Side-chain substitutions in a minibinder against an NTP transferase domain-containing protein

Our target is an NTP transferase domain-containing protein from unclassified Caldilineaceae, or possibly one domain of it: MQERFDAFITAGYDPDKLDRVSAAADVAHKSLVPLAAMPMAWHVVQALAESDRIGEVVVVGLEPGEIEFGVPVHHVPNQPNLWASQNAGLRKLRDLNPDDRYVIALSADIALLTGKIVDSFIEACEPFEHDVYWGIVRKEVMLTAFPESRRTYLPLREGSFCSSDLYLGRLTAGFHIQERIRYFIENRKNVLALVWKLGLPTMVRFLLRRLSIADIVDVAYRIAGVRGGPVVLPLAEAGMDVDKPEQLAQVREYLERHPDHPANTRSQGRTAAPGEV

Our starting design is a minibinder of 75 residues: NDDDDLRDDSGRDDIDILLLLMQRTVGQIILVKMKMARDGPTEETTKELARLQRRFASLKRFFDRLMDKLSGESN

In silico complex, binder last:
């Protein structure tokens, strides 16, 4: 059973368009937005480095020297779009080790990520019976931590869930998913026709019994051709990304209420001499 | 609530959840149309069909925006 996982983070930006979060924080890229005096992407890399389960870290979308991470990372240049960033991250991981191993993909905007969340996600995927895993978070968990957060929730028999930007999967499954996403982009009418064809069977299942997490696995296989496993994460921080100024404010207010959160304490440890920690 | 979380331009993009919500909405539209064909249209079924059609249009618009975000082009 695999014990260490290489990871890539997508930290890309549109060089021709300043997003609202970057504008509000007066920085060039969202990844540079300060939280507790350090850039958002710095915190995500520190969270990965806090886990003994993480091997190599790839950062897609930042130039060397834009952020001093204090831990080794591999840089991949900014890509034209998110699909290209995800594909470049996968290719970089394959270049580092071509084995069809499990790897982790995540966004640089999961601002409250911790090593504990990373470990919990990996443990939830064990014993790795599926090709791909993604995190989901319960609605009540999200709303308890972030009462003003608004998310798309899917009502299932086990509860209502939103997605997390945490993914774990085999390299080959990652490339297969990229090709399926490209297919959706290029063939939207066919995807919509499939939605219409499957609409009544899906609603009948809901009327007879609510859909379950197991039913999502079956649907993912039918639509995307992958054996996938959604995994429930008990921590709202896994579900909070920063895409809008109000989410940034919610994250900052959360950190004010939780002074012991690792994002608040990480910079204090950086003043120690490298060989003494 | 069928409309509350989709009015916001959420930063979370999940193709699988979005496709499932679209499928459920289509199924609801089909069931309402079957009821109208069986019993004749009423004010209640006409309002419900219009509501579901607006919901599907919103979900489709979000799907199109997600595909545009992934490809890097706005249409």
């Amino acid at each position: 059973m695999q014990e260490r996982f290489d990871a890539f983070i997508t930290a890309g930006y549109d060089p021709d368009k300043l997003d609202r979060v970057s504008a509000a924080a007066d920085v060039a890229h969202k990844s540079l937005v300060p939280l507790a005096a350090m850039p958002m992407a710095w915190h995500v890399v520190q969270a990965l480095a806090e886990s003994d389960r993480i091997g190599e870290v790839v950062v897609v979308g930042l130039e060397p020297g834009e952020i001093e991470f204090g831990v080794p990372v591999h840089h991949v240049p900014n890509q034209p779009n998110l699909w290209a960033s995800q594909n470049a991250g996968l290719r970089k991981l394959r270049d580092l080790n071509p084995d069809d191993r499990y790897v982790i993909a995540l966004s640089a905007d999961i601002a409250l990520l911790t090593g504990k969340i990373v470990d919990s996600f990996i443990e939830a995927c064990e014993p790795f019976e599926h090709d791909v895993y993604w995190g989901i978070v319960r609605k009540e968990v999200m709303l308890t931590a972030f009462p003003e957060s608004r998310r798309t929730y899917l009502p299932l028999r086990e509860g209502s869930f939103c997605s997390s930007d945490l993914y774990l999967g085999r390299l080959t499954a990652g490339f297969h998913i990229q090709e399926r996403i490209r297919y959706f982009i290029e063939n939207r009418k066919n995807v919509l026709a499939l939605v219409w064809k499957l609409g009544l069977p899906t609603m009948v299942r809901f009327l007879l019994r609510r859909l379950s997490i197991a039913d999502i696995v079956d649907v993912a296989y039918r639509i995307a051709g992958v054996r996938g496993g959604p995994v429930v994460l008990p921590l709202a921080e896994a579900g909070m990304d920063v895409d809008k100024p109000e989410q940034l404010a919610q994250v900052r207010e959360y950190l004010e209420r939780h002074p012991d959160h690792p994002a608040n304490t990480r910079s204090q440890g950086r003043t120690a001499a490298p060989g003494e920690v | 609530n069928d409309d509350d979380d989709l009015r916001d331009d959420s930063g979370r993009d999940d193709i699988d959840i979005l496709l499932l919500l679209m499928q459920r909405t289509v199924g609801q539209i089909i069931l309402v149309k079957m009821k109208m064909a069986r019993d004749g249209p009423t004010e209640e079924t006409t309002k419900e069909l219009a509501r579901l059609q607006r919901r599907f249009a919103s979900l489709k618009r979000f799907f199109d925006r997600l595909m545009d975000k992934l490809s890097g082009e706005s249409n």

The binder meets its site with an N-terminal loop and two helices. The loop lies beside target residues Arg150 to Tyr153. The first helix runs along nonpolar target side chains such as Leu154, Ile181, Phe184 and Leu198, while the second reaches target Arg188 and Leu82. Every structure and every effect on binding here comes from computation, with nothing measured. We compare each candidate with the running best, initially the starting design, and substitutions are always in the binder.

We begin with Lys69Gln, in the second helix, which is expected to reduce affinity. The lysine only grazes target Leu82, and the candidate cannot be placed on the target reliably, so the contacts offer no explanation. We keep the starting design.

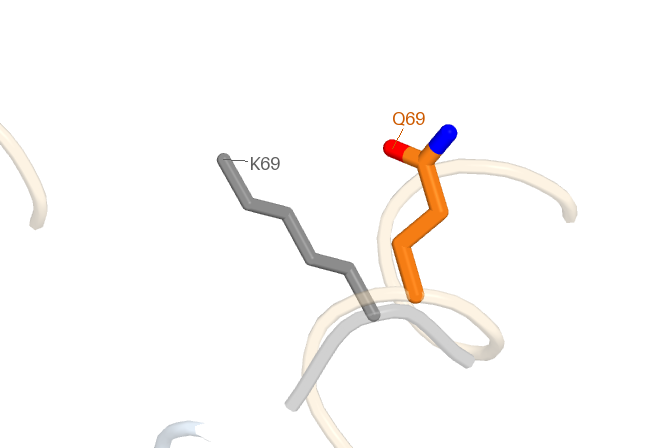
Lys69Gln is laid onto the earlier pose, with the old side chain gray and the new one orange; target residues, blue in the close-ups, are too distant to appear here. These views use one predicted model apiece and draw its polar contacts as dashes; a bond that most other predictions lack is treated as absent in the text.

Asp13Phe, in the first helix, is expected to enhance affinity greatly. The aspartate has no lasting partner, whereas the phenylalanine rests against target Thr152. Further along, binder Leu19, Leu20 and Met22 gain nonpolar contacts, though Gln23 loses its hydrogen bond to target Thr202. Exchanging an unpaired charge for a ring that can be buried probably helps the whole helix settle. This candidate becomes the running best.

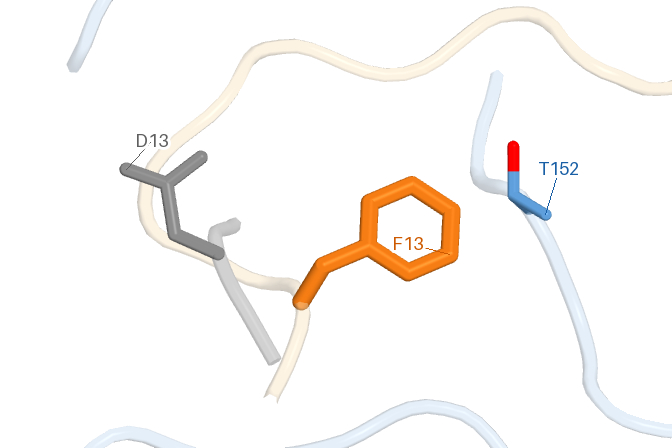
Asp13Phe is shown with target Thr152.

Pairing Asp9Leu with Glu73Asp, in the loops at either end, should leave affinity about the same. Position 9 gives up faint contacts with target Asp243, Lys244 and Gln247, and position 73 picks up an equally faint one with target Arg188. Little is traded, and neither substitution is kept.

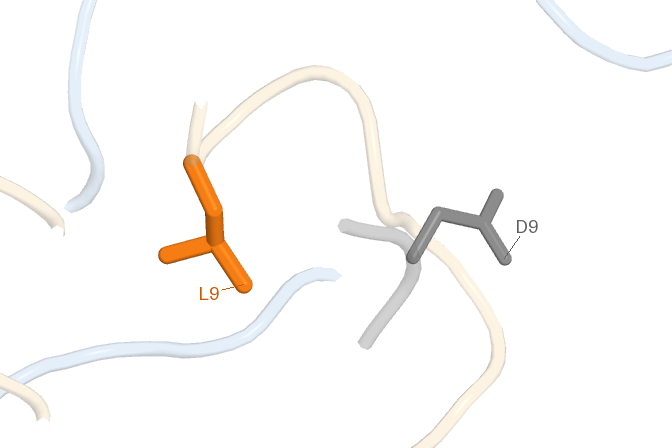
Asp9Leu is shown with the old binder laid onto the new pose and no target residue near enough to draw.

With Asp8Arg, in the N-terminal loop, we expect reduced affinity. The aspartate forms a salt bridge with target Arg151 and touches Thr152. The arginine instead lies against target Lys244, another positive charge, and the binder shifts its pose. New salt bridges form elsewhere, but a positive side chain seems poorly suited to these basic neighbours. The running best stands.

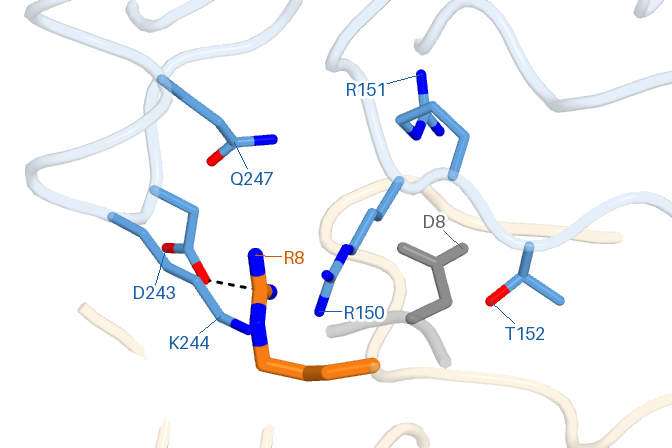
Asp8Arg appears among target Arg150, Arg151, Thr152, Asp243, Lys244 and Gln247.

Now take Arg12Phe, early in the first helix, which is expected to enhance affinity. The arginine makes salt bridges with target Asp165 and Asp241, but also sits near the like charge of Arg151. The phenylalanine lies against target Tyr167, Ile177 and Ile181, with a hydrogen bond from its backbone to that tyrosine. Charged groups must shed water to pair up, so burying a ring may well be worth more than those bridges. We carry Phe12 forward.

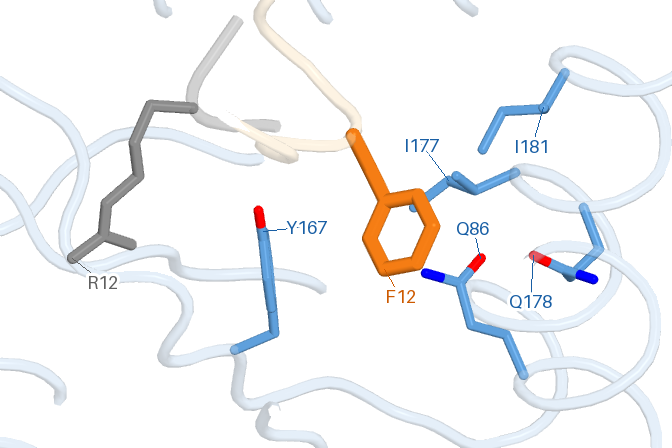
Arg12Phe is shown near target Tyr167, Ile177 and Ile181, with the old binder laid onto the new pose.

Together, Asp16Leu in the first helix and Phe62Arg in the second are expected to enhance affinity. Position 16 leaves target Phe184 and a salt bridge with Arg180 for the nonpolar Trp134 and Ala220. At position 62, a ring that merely brushes target Thr152 gives way to an arginine that hydrogen bonds to it. Binder Arg7 also gains a salt bridge with target Asp165. Both new side chains plausibly suit their surroundings, but we cannot divide the credit. Both enter the running best.

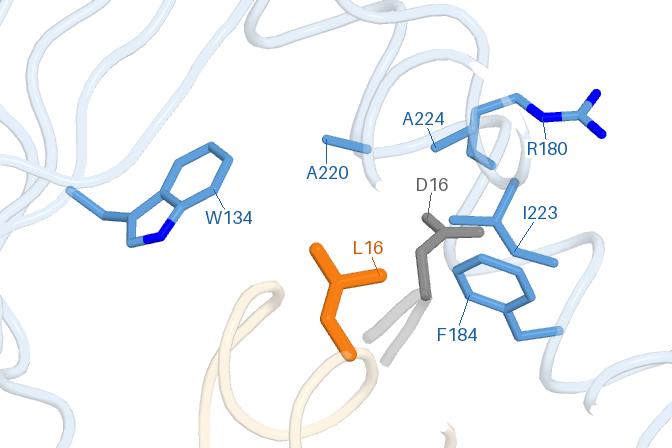
Asp16Leu is drawn with target residues including Trp134, Arg180, Phe184 and Ala220.

The candidate with Leu6Val and Phe56Tyr shows no real change in predicted affinity. In the loop, valine loses the leucine's contacts with target Arg150 and Arg151 but keeps the backbone hydrogen bond to Lys244. In the second helix, either aromatic ring meets target Leu192. We adopt neither.

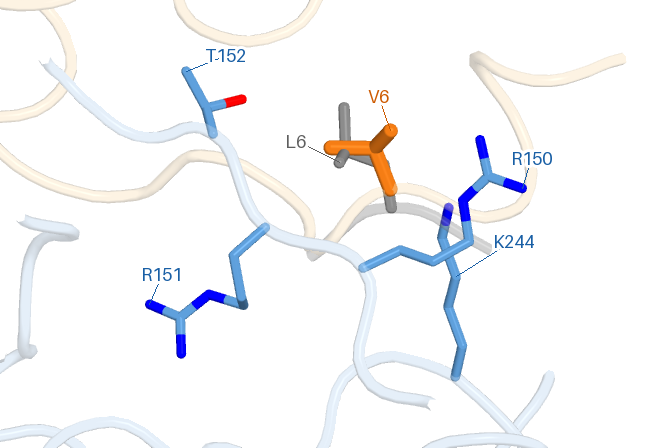
Leu6Val is shown beside target Arg150, Arg151, Thr152 and Lys244.

Arg7Ser with Gln23His is expected to leave affinity much as it is. The loop arginine has salt bridges with target Asp165 and Asp241, though it lies close to the positive Arg151; the serine only skims target Asp243 and Lys244. In the first helix, histidine keeps most of the glutamine's contacts, including a hydrogen bond to the backbone of target Gly199. The arginine's bridges appear dispensable, at least in this pairing. The running best is unchanged.

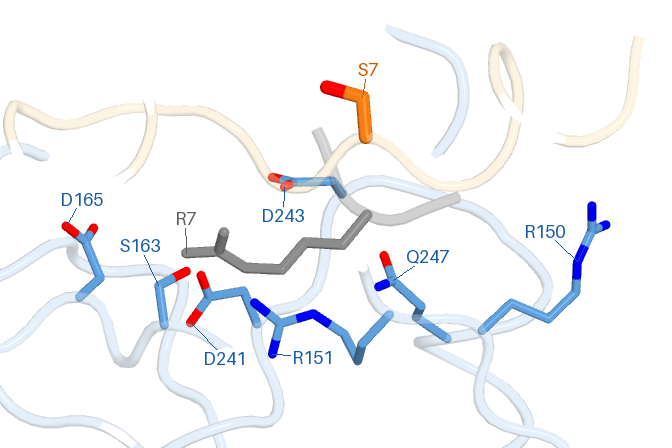
Arg7Ser appears with target residues including Arg150, Arg151, Asp165 and Asp241.

For Lys60Tyr, in the second helix, expected affinity holds steady. Both side chains touch target Val191. The tyrosine adds a hydrogen bond to the backbone of target Arg188, which may do little more than replace a bond to water. Lys60 stays.

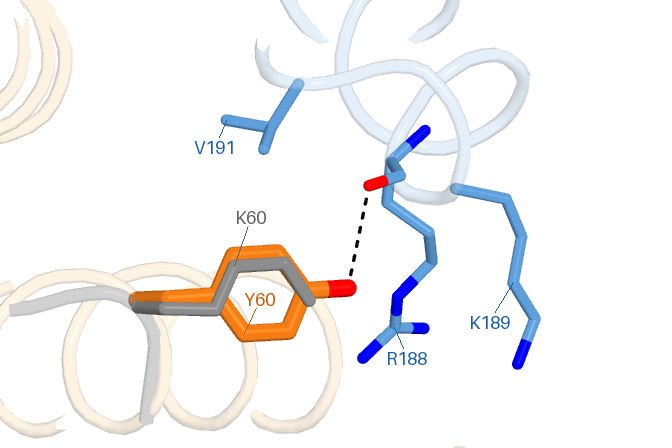
Lys60Tyr is shown with target Arg188, Lys189 and Val191.

Combining Arg7Ser with Asp8Ile is expected to enhance affinity. The serine keeps a backbone hydrogen bond with target Arg150 and adds hydrogen bonds with Thr152 and Gln247. Binder Asp8, which by now pairs with target Lys244 but also sits near the negative Asp243, becomes an isoleucine resting on target Thr152. The loop seems to fit better with backbone pairing and fewer competing charges. Since Arg7Ser brings no gain alongside Gln23His, the isoleucine may matter, but it is never tested alone. We carry both forward.

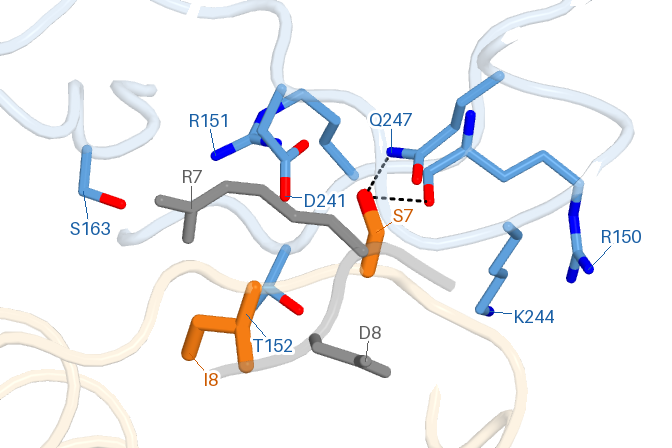
Arg7Ser and Asp8Ile are drawn with target residues including Arg150, Thr152, Lys244 and Gln247.

Arg24Leu and Asp68Ile, one in each helix, make little difference to predicted affinity. The leucine retains contact with target Phe206 and adds Leu207. The isoleucine finds no steady partner, and target Arg188 loses its salt bridges to both binder Asp68 and Asp64. A gain and a loss may cancel, or both may be small. The pair is set aside.

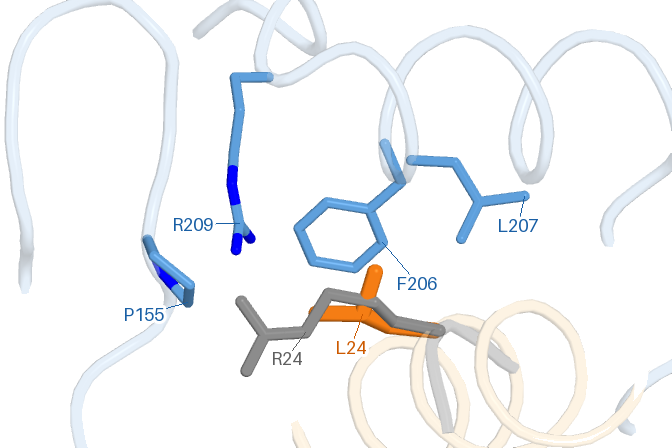
Arg24Leu is shown near target Pro155, Phe206, Leu207 and Arg209.

Leu20Val, midway along the first helix, is expected to reduce affinity. The leucine spans target Leu154, Leu198 and Phe206, and the valine no longer reaches Leu198. Binder Phe13 also loses touch with target Leu154. Shorter reach is a likely cause, and valine's lower preference for helices may contribute. We retain the leucine.

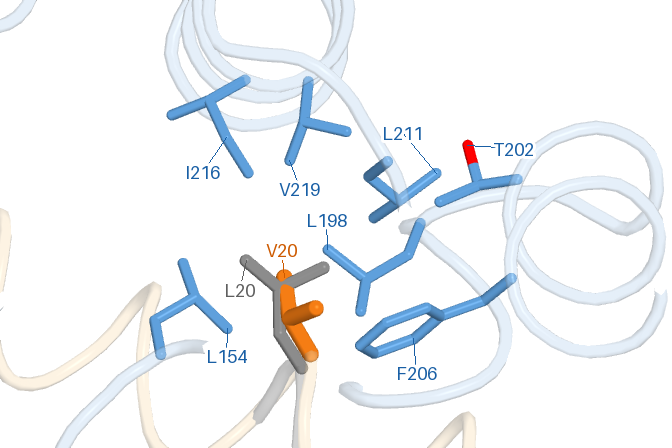
Leu20Val appears among target residues including Leu154, Leu198 and Phe206.

Further along that helix, Ile30Val should have little effect on affinity. Neither side chain is in lasting contact with the target, which probably explains why shortening is tolerated here. The running best keeps its isoleucine.

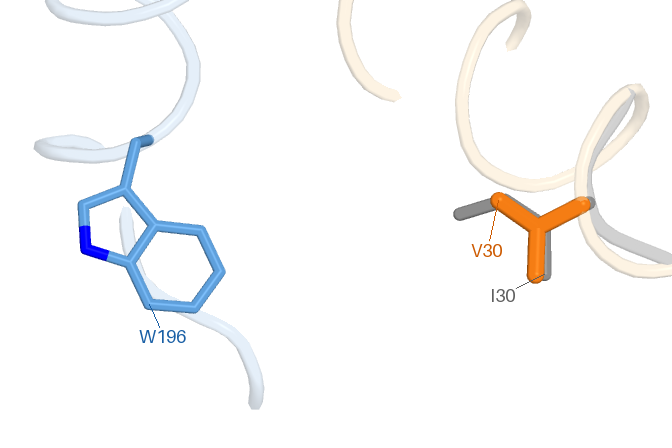
Ile30Val is shown with target Trp196.

With Ser7Asp and Ser71Ala, we expect about the same affinity. The aspartate preserves the loop's backbone pairing with target Arg150 and Thr152 and adds a salt bridge to Lys244. At the end of the second helix, alanine keeps the contact with target Ile185 and the backbone hydrogen bond to Asn81. Both positions seem to work largely through the main chain in this design. Neither substitution is taken up.

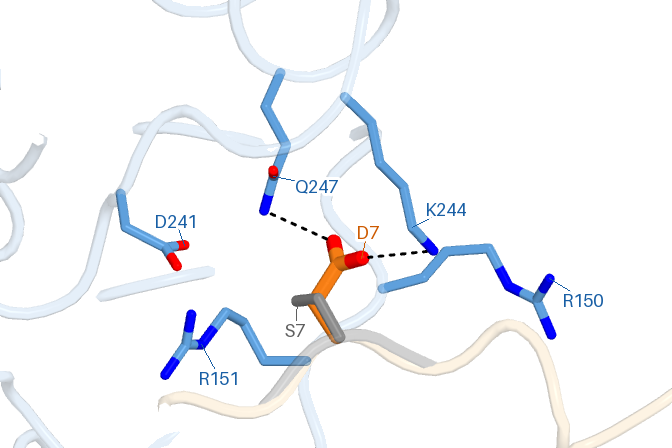
Ser7Asp is drawn with target Arg150, Arg151, Asp241, Lys244 and Gln247.

Reversing a loop charge with Asp9Lys leaves predicted affinity essentially level. The aspartate pairs with target Arg151 while lying near the negative Asp165 and Asp241. The lysine pairs with target Asp241 while lying near Arg151. Either charge meets both attraction and repulsion, and together with the earlier leucine candidate this suggests a position without a strong preference. Asp9 remains.

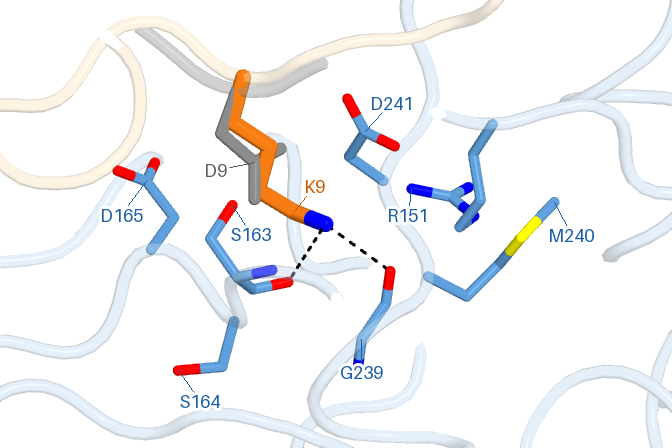
Asp9Lys is shown among target residues including Arg151, Ser163, Asp165 and Asp241.

Leu16Ile and Gln23Ser, both in the first helix, are expected neither to enhance nor to reduce affinity appreciably. The isoleucine stays on target Ala220 and adds Val219. The serine keeps only target Met203 of the glutamine's partners, but binder Leu19 gains contacts with target Phe184, Val195 and Leu198, perhaps making up the difference. We stay with the running best.

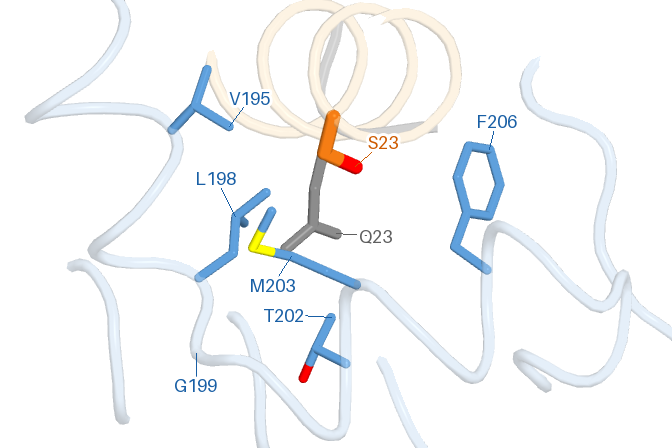
Gln23Ser appears with target Val195, Leu198, Gly199, Thr202, Met203 and Phe206.

Leu6Lys, in the loop, brings no clear change in expected affinity. The lysine still touches target Arg150 but loses Arg151, which now hydrogen bonds to binder Ser7. As with valine earlier, the exact side chain seems to matter little, and the substitution is not kept.

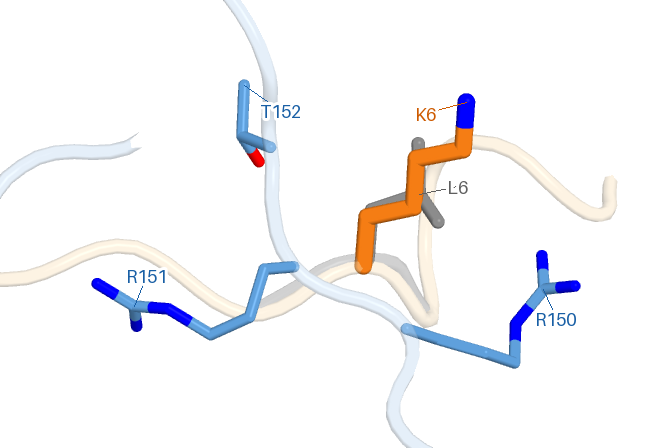
Leu6Lys is shown beside target Arg150, Arg151 and Thr152.

The best design overall carries Arg7Ser, Asp8Ile, Arg12Phe, Asp13Phe, Asp16Leu and Phe62Arg. Its interface is modelled with confidence, and together these substitutions are expected to enhance affinity greatly over the start. Here is its sequence: NDDDDLSIDSGFFDILILLLLMQRTVGQIILVKMKMARDGPTEETTKELARLQRRFASLKRRFDRLMDKLSGESN

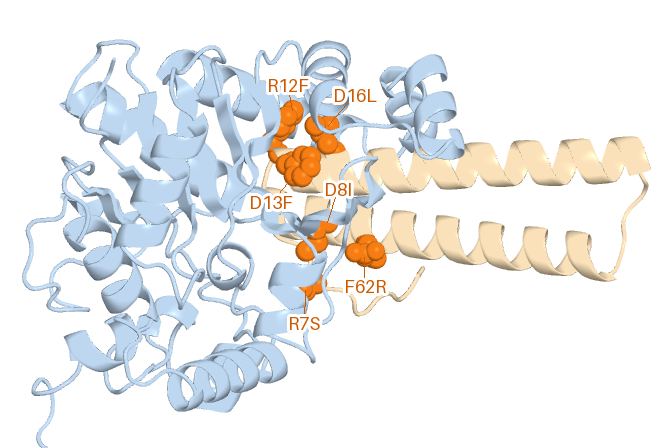
The whole final complex has the target in pale blue and the binder in pale orange, with side chains that differ from the start as orange spheres.

So what does this target want from a binder? Above all, the predictions favor large nonpolar side chains on the first helix. Phe13 brings the largest single gain, and in the final model it lies among target Trp134, Ile136, Leu154 and Ile216. Phe12 covers target Trp134, Ile177, Ile181 and Phe184. Binder position 16 suits leucine or isoleucine against target Ala220, and position 20 favors the full reach of leucine.

In the loop, the predictions favor serine or aspartate at position 7, with the backbone paired to target Arg150 and Thr152, alongside isoleucine at position 8. On the second helix, the favored design has Arg62 hydrogen bonded to target Thr152, though its contribution is never separated from that of Leu16. Binder positions 6, 9, 23, 30, 56, 60 and 71 tolerate the alternatives tried.

The predictions argue against arginine at position 8, the original charged residues at 12 and 13, valine at 20 and, for less certain reasons, glutamine at 69. They also give little reward for simply adding a salt bridge or hydrogen bond, particularly where the target's positive and negative charges lie side by side.